# Designing a minibinder against an Ead/Ea22-like family protein

The target, an Ead/Ea22-like family protein: MKASKLIRDKGLQYAKEIVDSAPSNATEWNEGFEFQCGQSVEISKADREKYFVDISELKRLLESIDQINAFDGGIKEAKEILSRINKNGSKYATLFERPALEQAIRDHESIYGGGHV

The starting minibinder, 85 residues long: SLKEKLKKAKAIEYDSDEKIITVYMKDATEDDVKIVMEGVAELIEQRGLDVKRVIFRAKGSNIPNSKYIYKYNGKEYEVEIRVGQ

This is the structural model for those sequences.
Amino acid sequence: MKASKLIRDKGLQYAKEIVDSAPSNATEWNEGFEFQCGQSVEISKADREKYFVDISELKRLLESIDQINAFDGGIKEAKEILSRINKNGSKYATLFERPALEQAIRDHESIYGGGHV
Amino acid sequence: SLKEKLKKAKAIEYDSDEKIITVYMKDATEDDVKIVMEGVAELIEQRGLDVKRVIFRAKGSNIPNSKYIYKYNGKEYEVEIRVGQ
Repeated sequence: MKASKLIRDKGLQYAKEIVDSAPSNATEWNEGFEFQCGQSVEISKADREKYFVDISELKRLLESIDQINAFDGGIKEAKEILSRINKNGSKYATLFERPALEQAIRDHESIYGGGHV
Repeated sequence: SLKEKLKKAKAIEYDSDEKIITVYMKDATEDDVKIVMEGVAELIEQRGLDVKRVIFRAKGSNIPNSKYIYKYNGKEYEVEIRVGQ
């Protein structure tokens, strides 16, 4: 199961509880609140893809949403900042890593957007 | 390192016409702002930017709105902290 689907269906707080509850060596989680450490040969690839969520991916998505939520205008303001830089890079510039903001916007869209810019 | 000082900033935007840097933060402490401001001053000097004013937009932070003068290597910057809504 994709981490973006989990957040979309269950919400941010539920996803944060998964990450906060995870043992330090856990790599995957399922809705039974079971954590896996690495790959198990006893679980089929199909079952793993259907029922388990990658914890590292979930953490990354939560961090991206936290970054977007730092703006008073949220996703709209984040896109406006990026648009200013793309249109007028010599006049407006992000002094922090531009790829991080771009990735955060893409992550937010993967959860809530459905392909809009 | 400069990256570590700027770690708490969610974005840093520079407007060269207005000579303003805007720093976006969330749930920041006064110490977080102090550390980031030091990093911003270092960044300005390293890149040779022309800056008169630094605005912190510190969403959800439990710190007061304020204005002060920050002094760094013989230069002065007007600093404003805005706890946004």

The target site has a helical part and a strand. The helical part and its adjoining loop offer acidic D66, D72 and E77 alongside nonpolar A70, F71 and I81. The strand offers backbone hydrogen bonds and the side chains of Y92, L95 and F96. The binder's first strand pairs with it, while the second and third strands reach the helical part.

All structures and binding effects here are predicted by computation, and none is measured. Each variant is built on the best design so far, called the reference, and compared with it.

## D to F at position 15

Binder D15, on the first strand, rests against target Y92. What happens with an aromatic ring in its place?

Predicted affinity decreases sharply, and no reliable bound arrangement emerges. The ring may be too bulky, or the negative charge may matter near target K91.

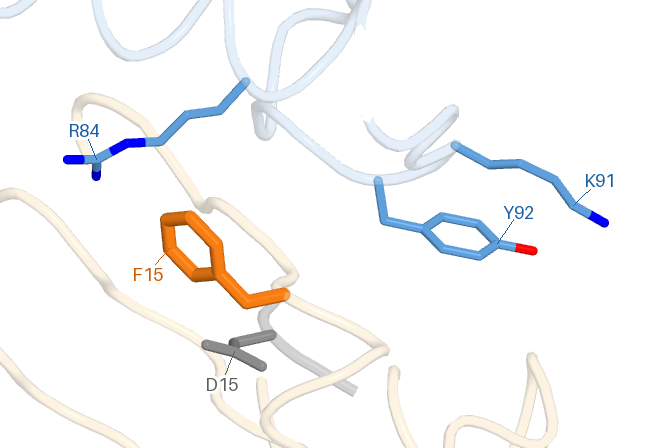
D to F at position 15, with the old side chain gray, the new one orange, and target R84, K91 and Y92 blue. Here and below, any dashes link polar atoms that lie close in one sampled model; the discussion ignores those that don't recur across predictions.

## S to K at position 16

Binder S16, in a loop, hydrogen-bonds to the backbone of target K91 through both its backbone and its side chain. How does a long, positive K compare?

Predicted binding is essentially unchanged. K16 loses those bonds and only grazes target G89, so the contacts do not explain why it is tolerated.

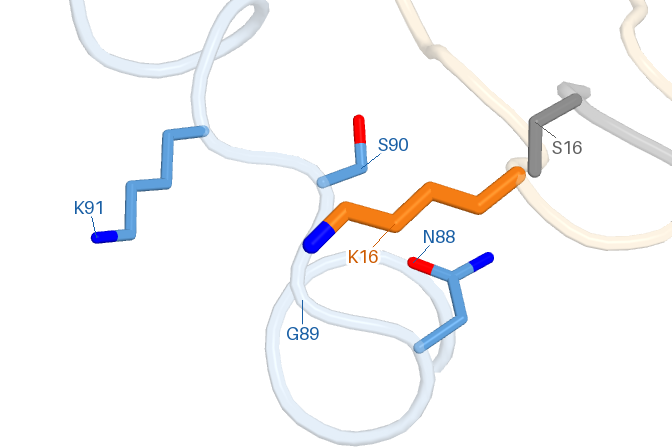
S to K at position 16, with target N88, G89, S90 and K91.

## K to M at position 26

On the second strand, binder K26 forms a salt bridge with target D66 and lies against N69 and A70. What does an uncharged M do here?

It leaves predicted affinity about level. M26 touches all three target residues, suggesting that a flexible nonpolar chain can stand in for the charge pair. Elsewhere, binder L6 meets target F96, and binder E13 trades its salt bridge with target R84 for contact with I81 and Y92.

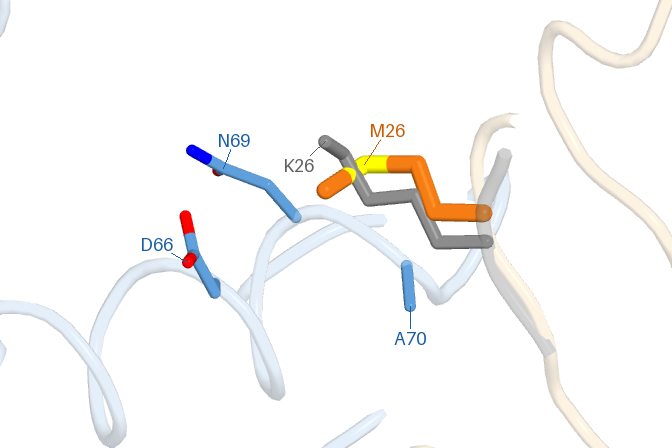
K to M at position 26, with target D66, N69 and A70.

## D to M at position 15

How does a flexible M fare where binder D15 meets target Y92?

The change is predicted to weaken binding, and the binder cannot be placed with confidence. With both F and M unfavorable, loss of the small acidic group is a plausible shared cause.

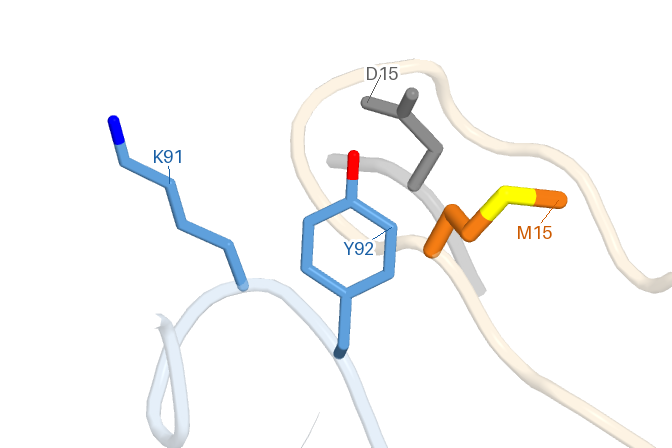
D to M at position 15, with target K91 and Y92.

## R to E at position 57

Binder R57, on the third strand, forms salt bridges with target D72 and E77. What follows from swapping it for E?

Predicted binding is greatly reduced, with no dependable model of the complex. A negative side chain facing two acidic residues probably turns attraction into repulsion.

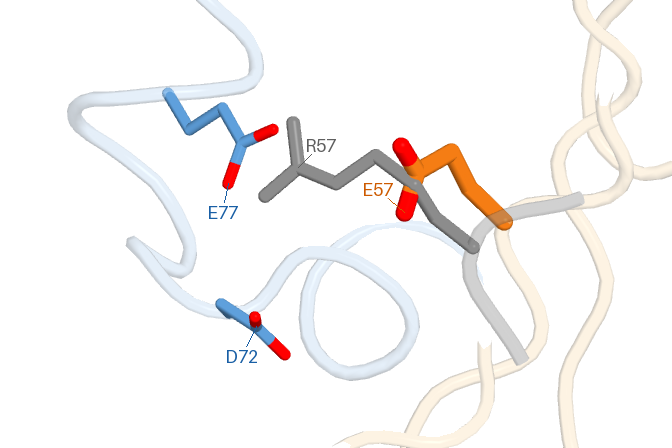
R to E at position 57, with target D72 and E77.

## K to R at position 26

Binder K26 pairs with target D66 and touches N69 and A70. What if R carries the positive charge instead?

Predicted affinity decreases. R26 retains only the contact with target A70, perhaps because its broad, flat tip fits poorly where the slimmer K reaches D66.

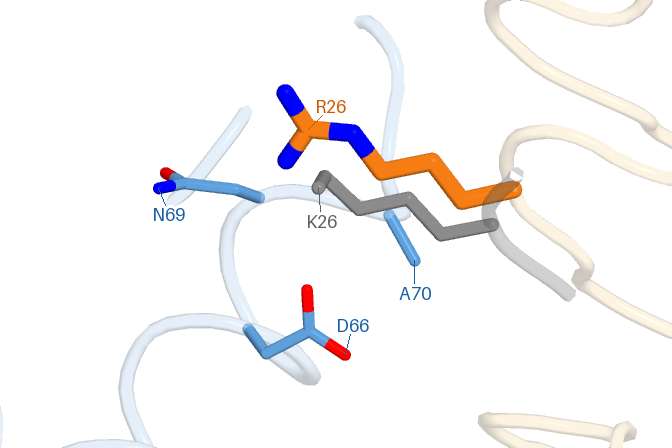
K to R at position 26, with target D66, N69 and A70.

## K to Q at position 26

And how does neutral, polar Q compare with binder K26 against target D66, N69 and A70?

It is predicted to diminish binding. Q26 touches only target A70, and binder K10 loses its salt bridge with target D66, although binder L6 gains contact with target F96. Across K, M, R and Q, reaching target D66 and N69 seems to matter more than charge.

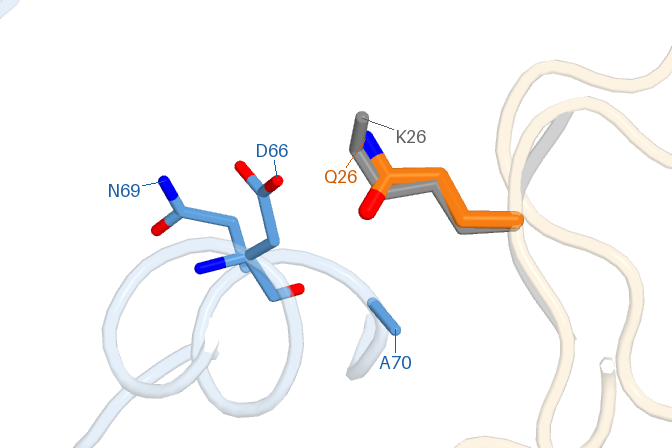
K to Q at position 26, with target D66, N69 and A70.

## Y to L at position 24

Binder Y24, on the second strand, sits against target F71 and I81. How does L suit these nonpolar neighbors?

The change is predicted to weaken binding severely, leaving no trustworthy bound arrangement. L is hydrophobic, but it probably lacks the reach and flat face of the ring.

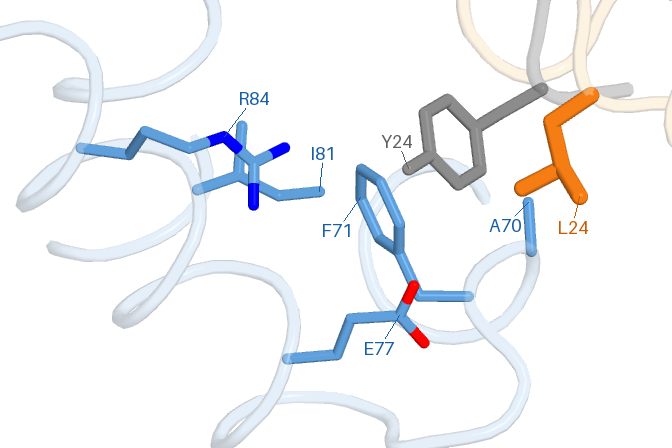
Y to L at position 24, with target A70, F71, E77, I81 and R84.

## G to S at position 84

Binder G84, on the fifth strand, has only glancing contact with target D72. What does adding a small polar side chain do?

Predicted affinity increases, and this variant becomes the reference. S84 hydrogen-bonds to target D72, whose carboxylate is a natural partner for a hydroxyl. That bond likely outweighs the packing lost between binder K59 and target N69.

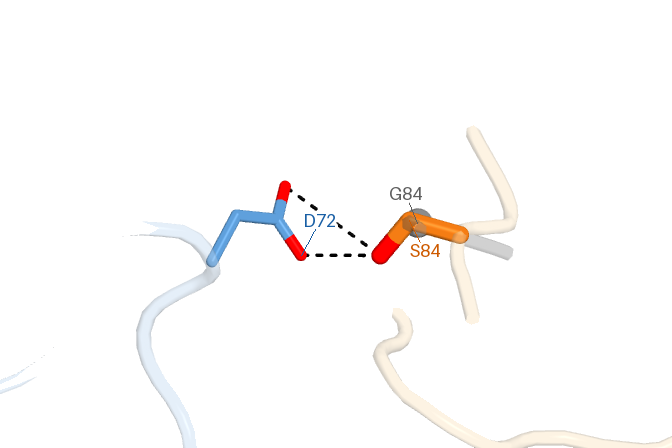
G to S at position 84, with target D72.

## S to K at position 16, with S84 present

In the new reference, binder S16 hydrogen-bonds to the backbone of target S90 and K91. What does K do in this setting?

Predicted binding stays about the same, and S16 remains. K16 merely brushes those two residues, and the contacts leave it unclear why losing the bonds costs so little.

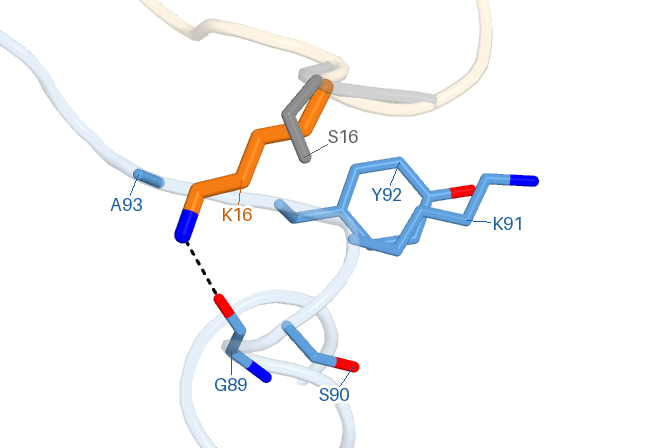
S to K at position 16, with target G89, S90, K91, Y92 and A93.

## A to F at position 11

Binder A11, on the first strand, touches target F71. What happens when its methyl group gives way to the much larger F?

The change is predicted to strengthen binding, and F11 joins S84 in the reference. The ring contacts target F71, I81, I85, T94 and L101, apparently filling a largely hydrophobic pocket between helices and strand that A is too small to occupy. Binder K10 loses its packing against target Q67.

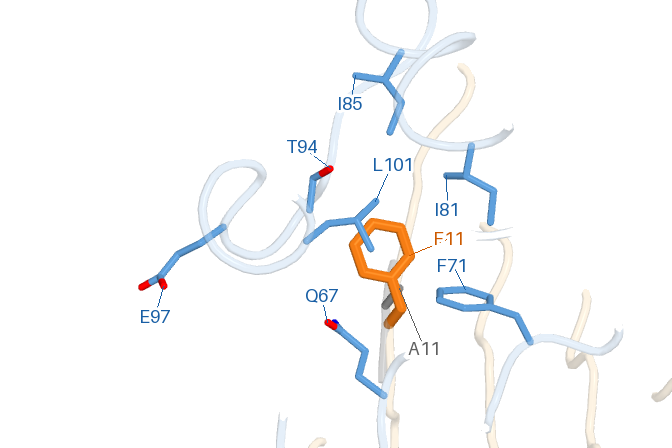
A to F at position 11, with target residues including F71, I81, I85, T94 and L101.

## Y to M at position 14

Binder Y14 shares a backbone hydrogen bond with target A93 and leans on L95. How does M compare at this first-strand position?

Predicted affinity holds roughly steady, and the reference keeps Y. M14 preserves the backbone bond but loses target L95, while binder D15 gains contact with target K91. The backbone may be what counts here.

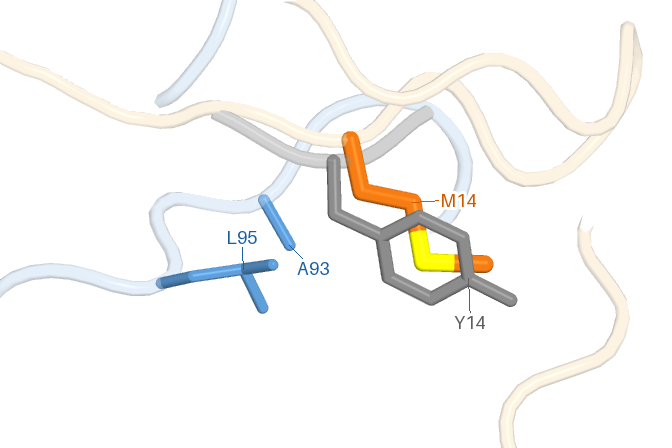
Y to M at position 14, with target A93 and L95.

## K to H at position 10

Binder K10, on the first strand, forms a salt bridge with target D66, bonds through its backbone to Q67 and touches A70. What is the effect of H?

Predicted binding is effectively unchanged, so K10 stays. H10 hydrogen-bonds to target D66, keeps the Q67 bond, and lies against D66, Q67, A70 and R98. Binder K26 also gains packing against target D66. These contacts may offset the lost salt bridge.

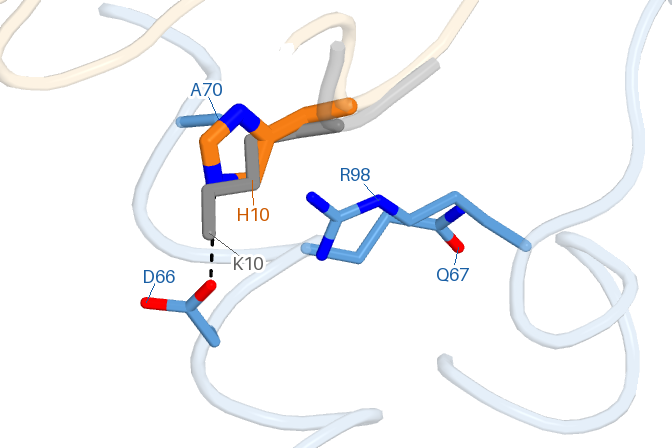
K to H at position 10, with target D66, Q67, A70 and R98.

## S to K at position 16, with F11 and S84 present

Binder S16 still hydrogen-bonds to the backbone of target S90 and K91. How does K fare on this reference?

Predicted binding is improved, and K16 is carried forward. It reaches the backbone of target G89, keeps the backbone bond with K91 and rests against that residue. Further along, binder K10 and I12 gain backbone bonds with target R98 and F96, respectively, and K10 regains its packing against target Q67.

Only F11 separates this variant from the previous K16 variant, so the ring may seat the strand in a way that lets K16 contribute.

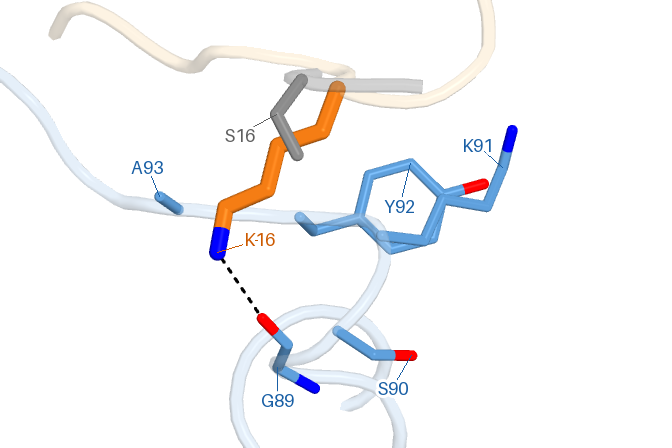
S to K at position 16, with target G89, S90, K91, Y92 and A93.

## L to F at position 6

Binder L6, in the first helix, now lies against target F96. What comes of offering that ring an aromatic partner?

The change is predicted to diminish binding. F6 scarcely reaches target F96, binder K10 loses its backbone bond with target R98, and binder K59 loses packing against target N69. The rigid ring may fit this spot less well than branched L.

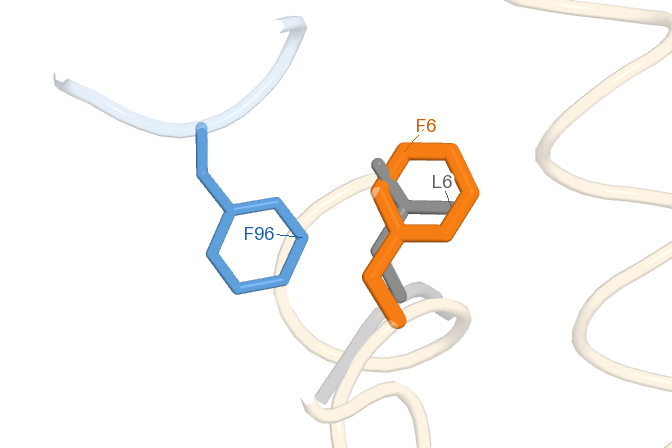
L to F at position 6, with target F96.

## K to D at position 16

Binder K16 bonds to the backbone of target G89 and K91 and lies along K91. What does a short, acidic D do there?

Predicted affinity decreases steeply. D16 makes no lasting target contact, binder K10 loses its packing on target Q67 and its bond to R98, and binder F11 loses target E97. D cannot donate a side-chain hydrogen bond to a backbone carbonyl as S and K can, which may explain the drop.

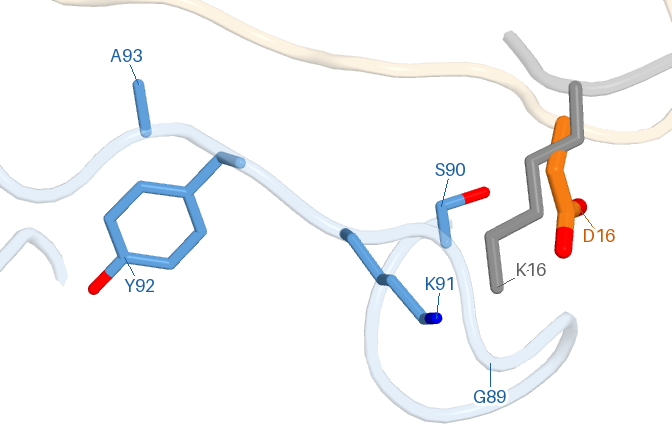
K to D at position 16, with target G89, S90, K91, Y92 and A93.

## Y to E at position 14

What if an acidic E replaces binder Y14, which pairs with the backbone of target A93 and touches L95?

Predicted binding is much the same, and Y14 is retained. E14 keeps both contacts. Together with the M variant, this suggests that position 14 contributes mainly through its backbone.

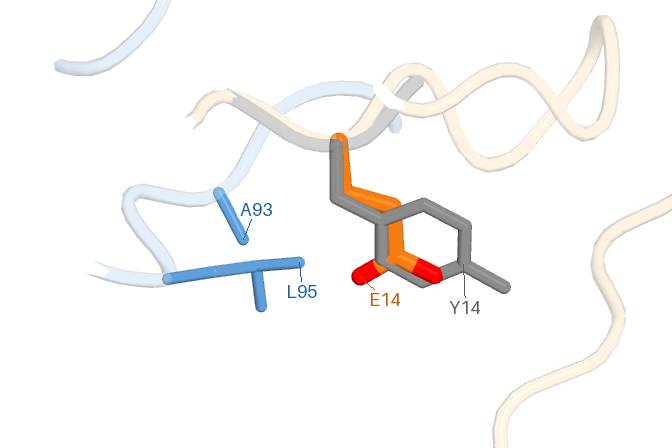
Y to E at position 14, with target A93 and L95.

## A to R at position 9

Binder A9, in the loop before the first strand, nestles against target F96. How does R fare here, with target E97 nearby?

It is predicted to weaken binding greatly. R9 forms a salt bridge with target E97, and binder I12 also touches E97. However, binder K10 and I12 lose backbone bonds with target R98 and L95, and binder F11 loses target I85. Accommodating the long side chain probably disturbs the strand pairing.

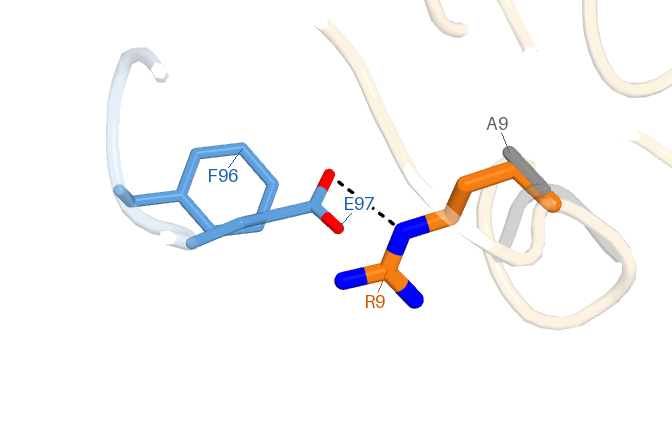
A to R at position 9, with target F96 and E97.

## K to P at position 16

Binder K16 holds the target loop through hydrogen bonds to G89 and K91. What happens with a conformationally restricted P?

Predicted binding is sharply reduced. P16 still touches target K91 but makes neither bond, likely because it has no backbone NH or side-chain donor. The backbone bonds from binder K10 and I12 to target R98 and F96 also disappear, as does the contact between binder F11 and target E97.

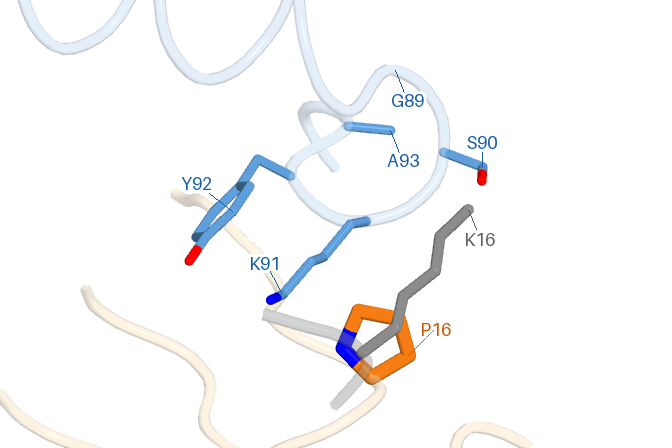
K to P at position 16, with target G89, S90, K91, Y92 and A93.

## The resulting design and what the target favors

The best design overall: SLKEKLKKAKFIEYDKDEKIITVYMKDATEDDVKIVMEGVAELIEQRGLDVKRVIFRAKGSNIPNSKYIYKYNGKEYEVEIRVSQ

It carries G to S at position 84, A to F at position 11 and S to K at position 16. Its predicted binding is greatly improved over the start, and its interface is modelled with confidence.

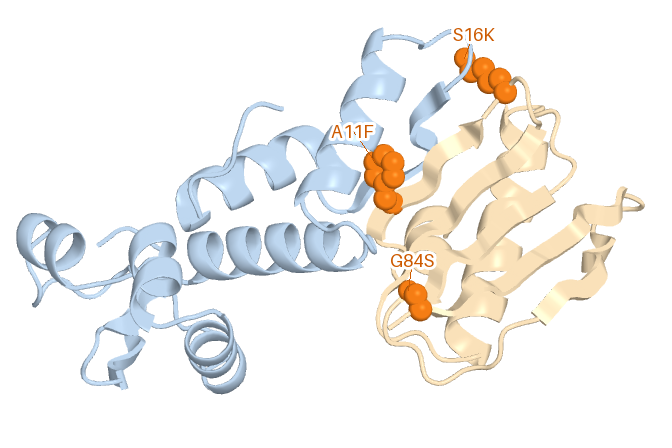
The whole final complex, with the target pale blue, the binder pale orange, and side chains that differ from the start as orange spheres.

The predictions favor a binder whose backbone at positions 10, 12, 14 and 16 pairs with the target from K91 to R98. Beside that pairing, they favor aromatic rings at binder positions 11 and 24 against target F71 and I81. Nonpolar binder residues L6, A9, I12, I21, L43 and L49 cover target L95 and F96.

Around this core, the target's acidic residues are best met by positive R57 and the small hydrogen-bond donor S84 on the binder. Binder position 26 suits a slender K or M, position 10 accepts K or H, and position 14 tolerates Y, M or E. Near the target loop, the predictions favor binder D15, which forms a salt bridge with target K91 in the final design, and a donor at position 16, where K is preferred only once F11 is present.

On the binder, the predictions argue against F at position 6, R at 9, F or M at 15, D or P at 16, L at 24, R or Q at 26, and E at 57. They favor added side-chain contacts that leave the backbone pairing intact.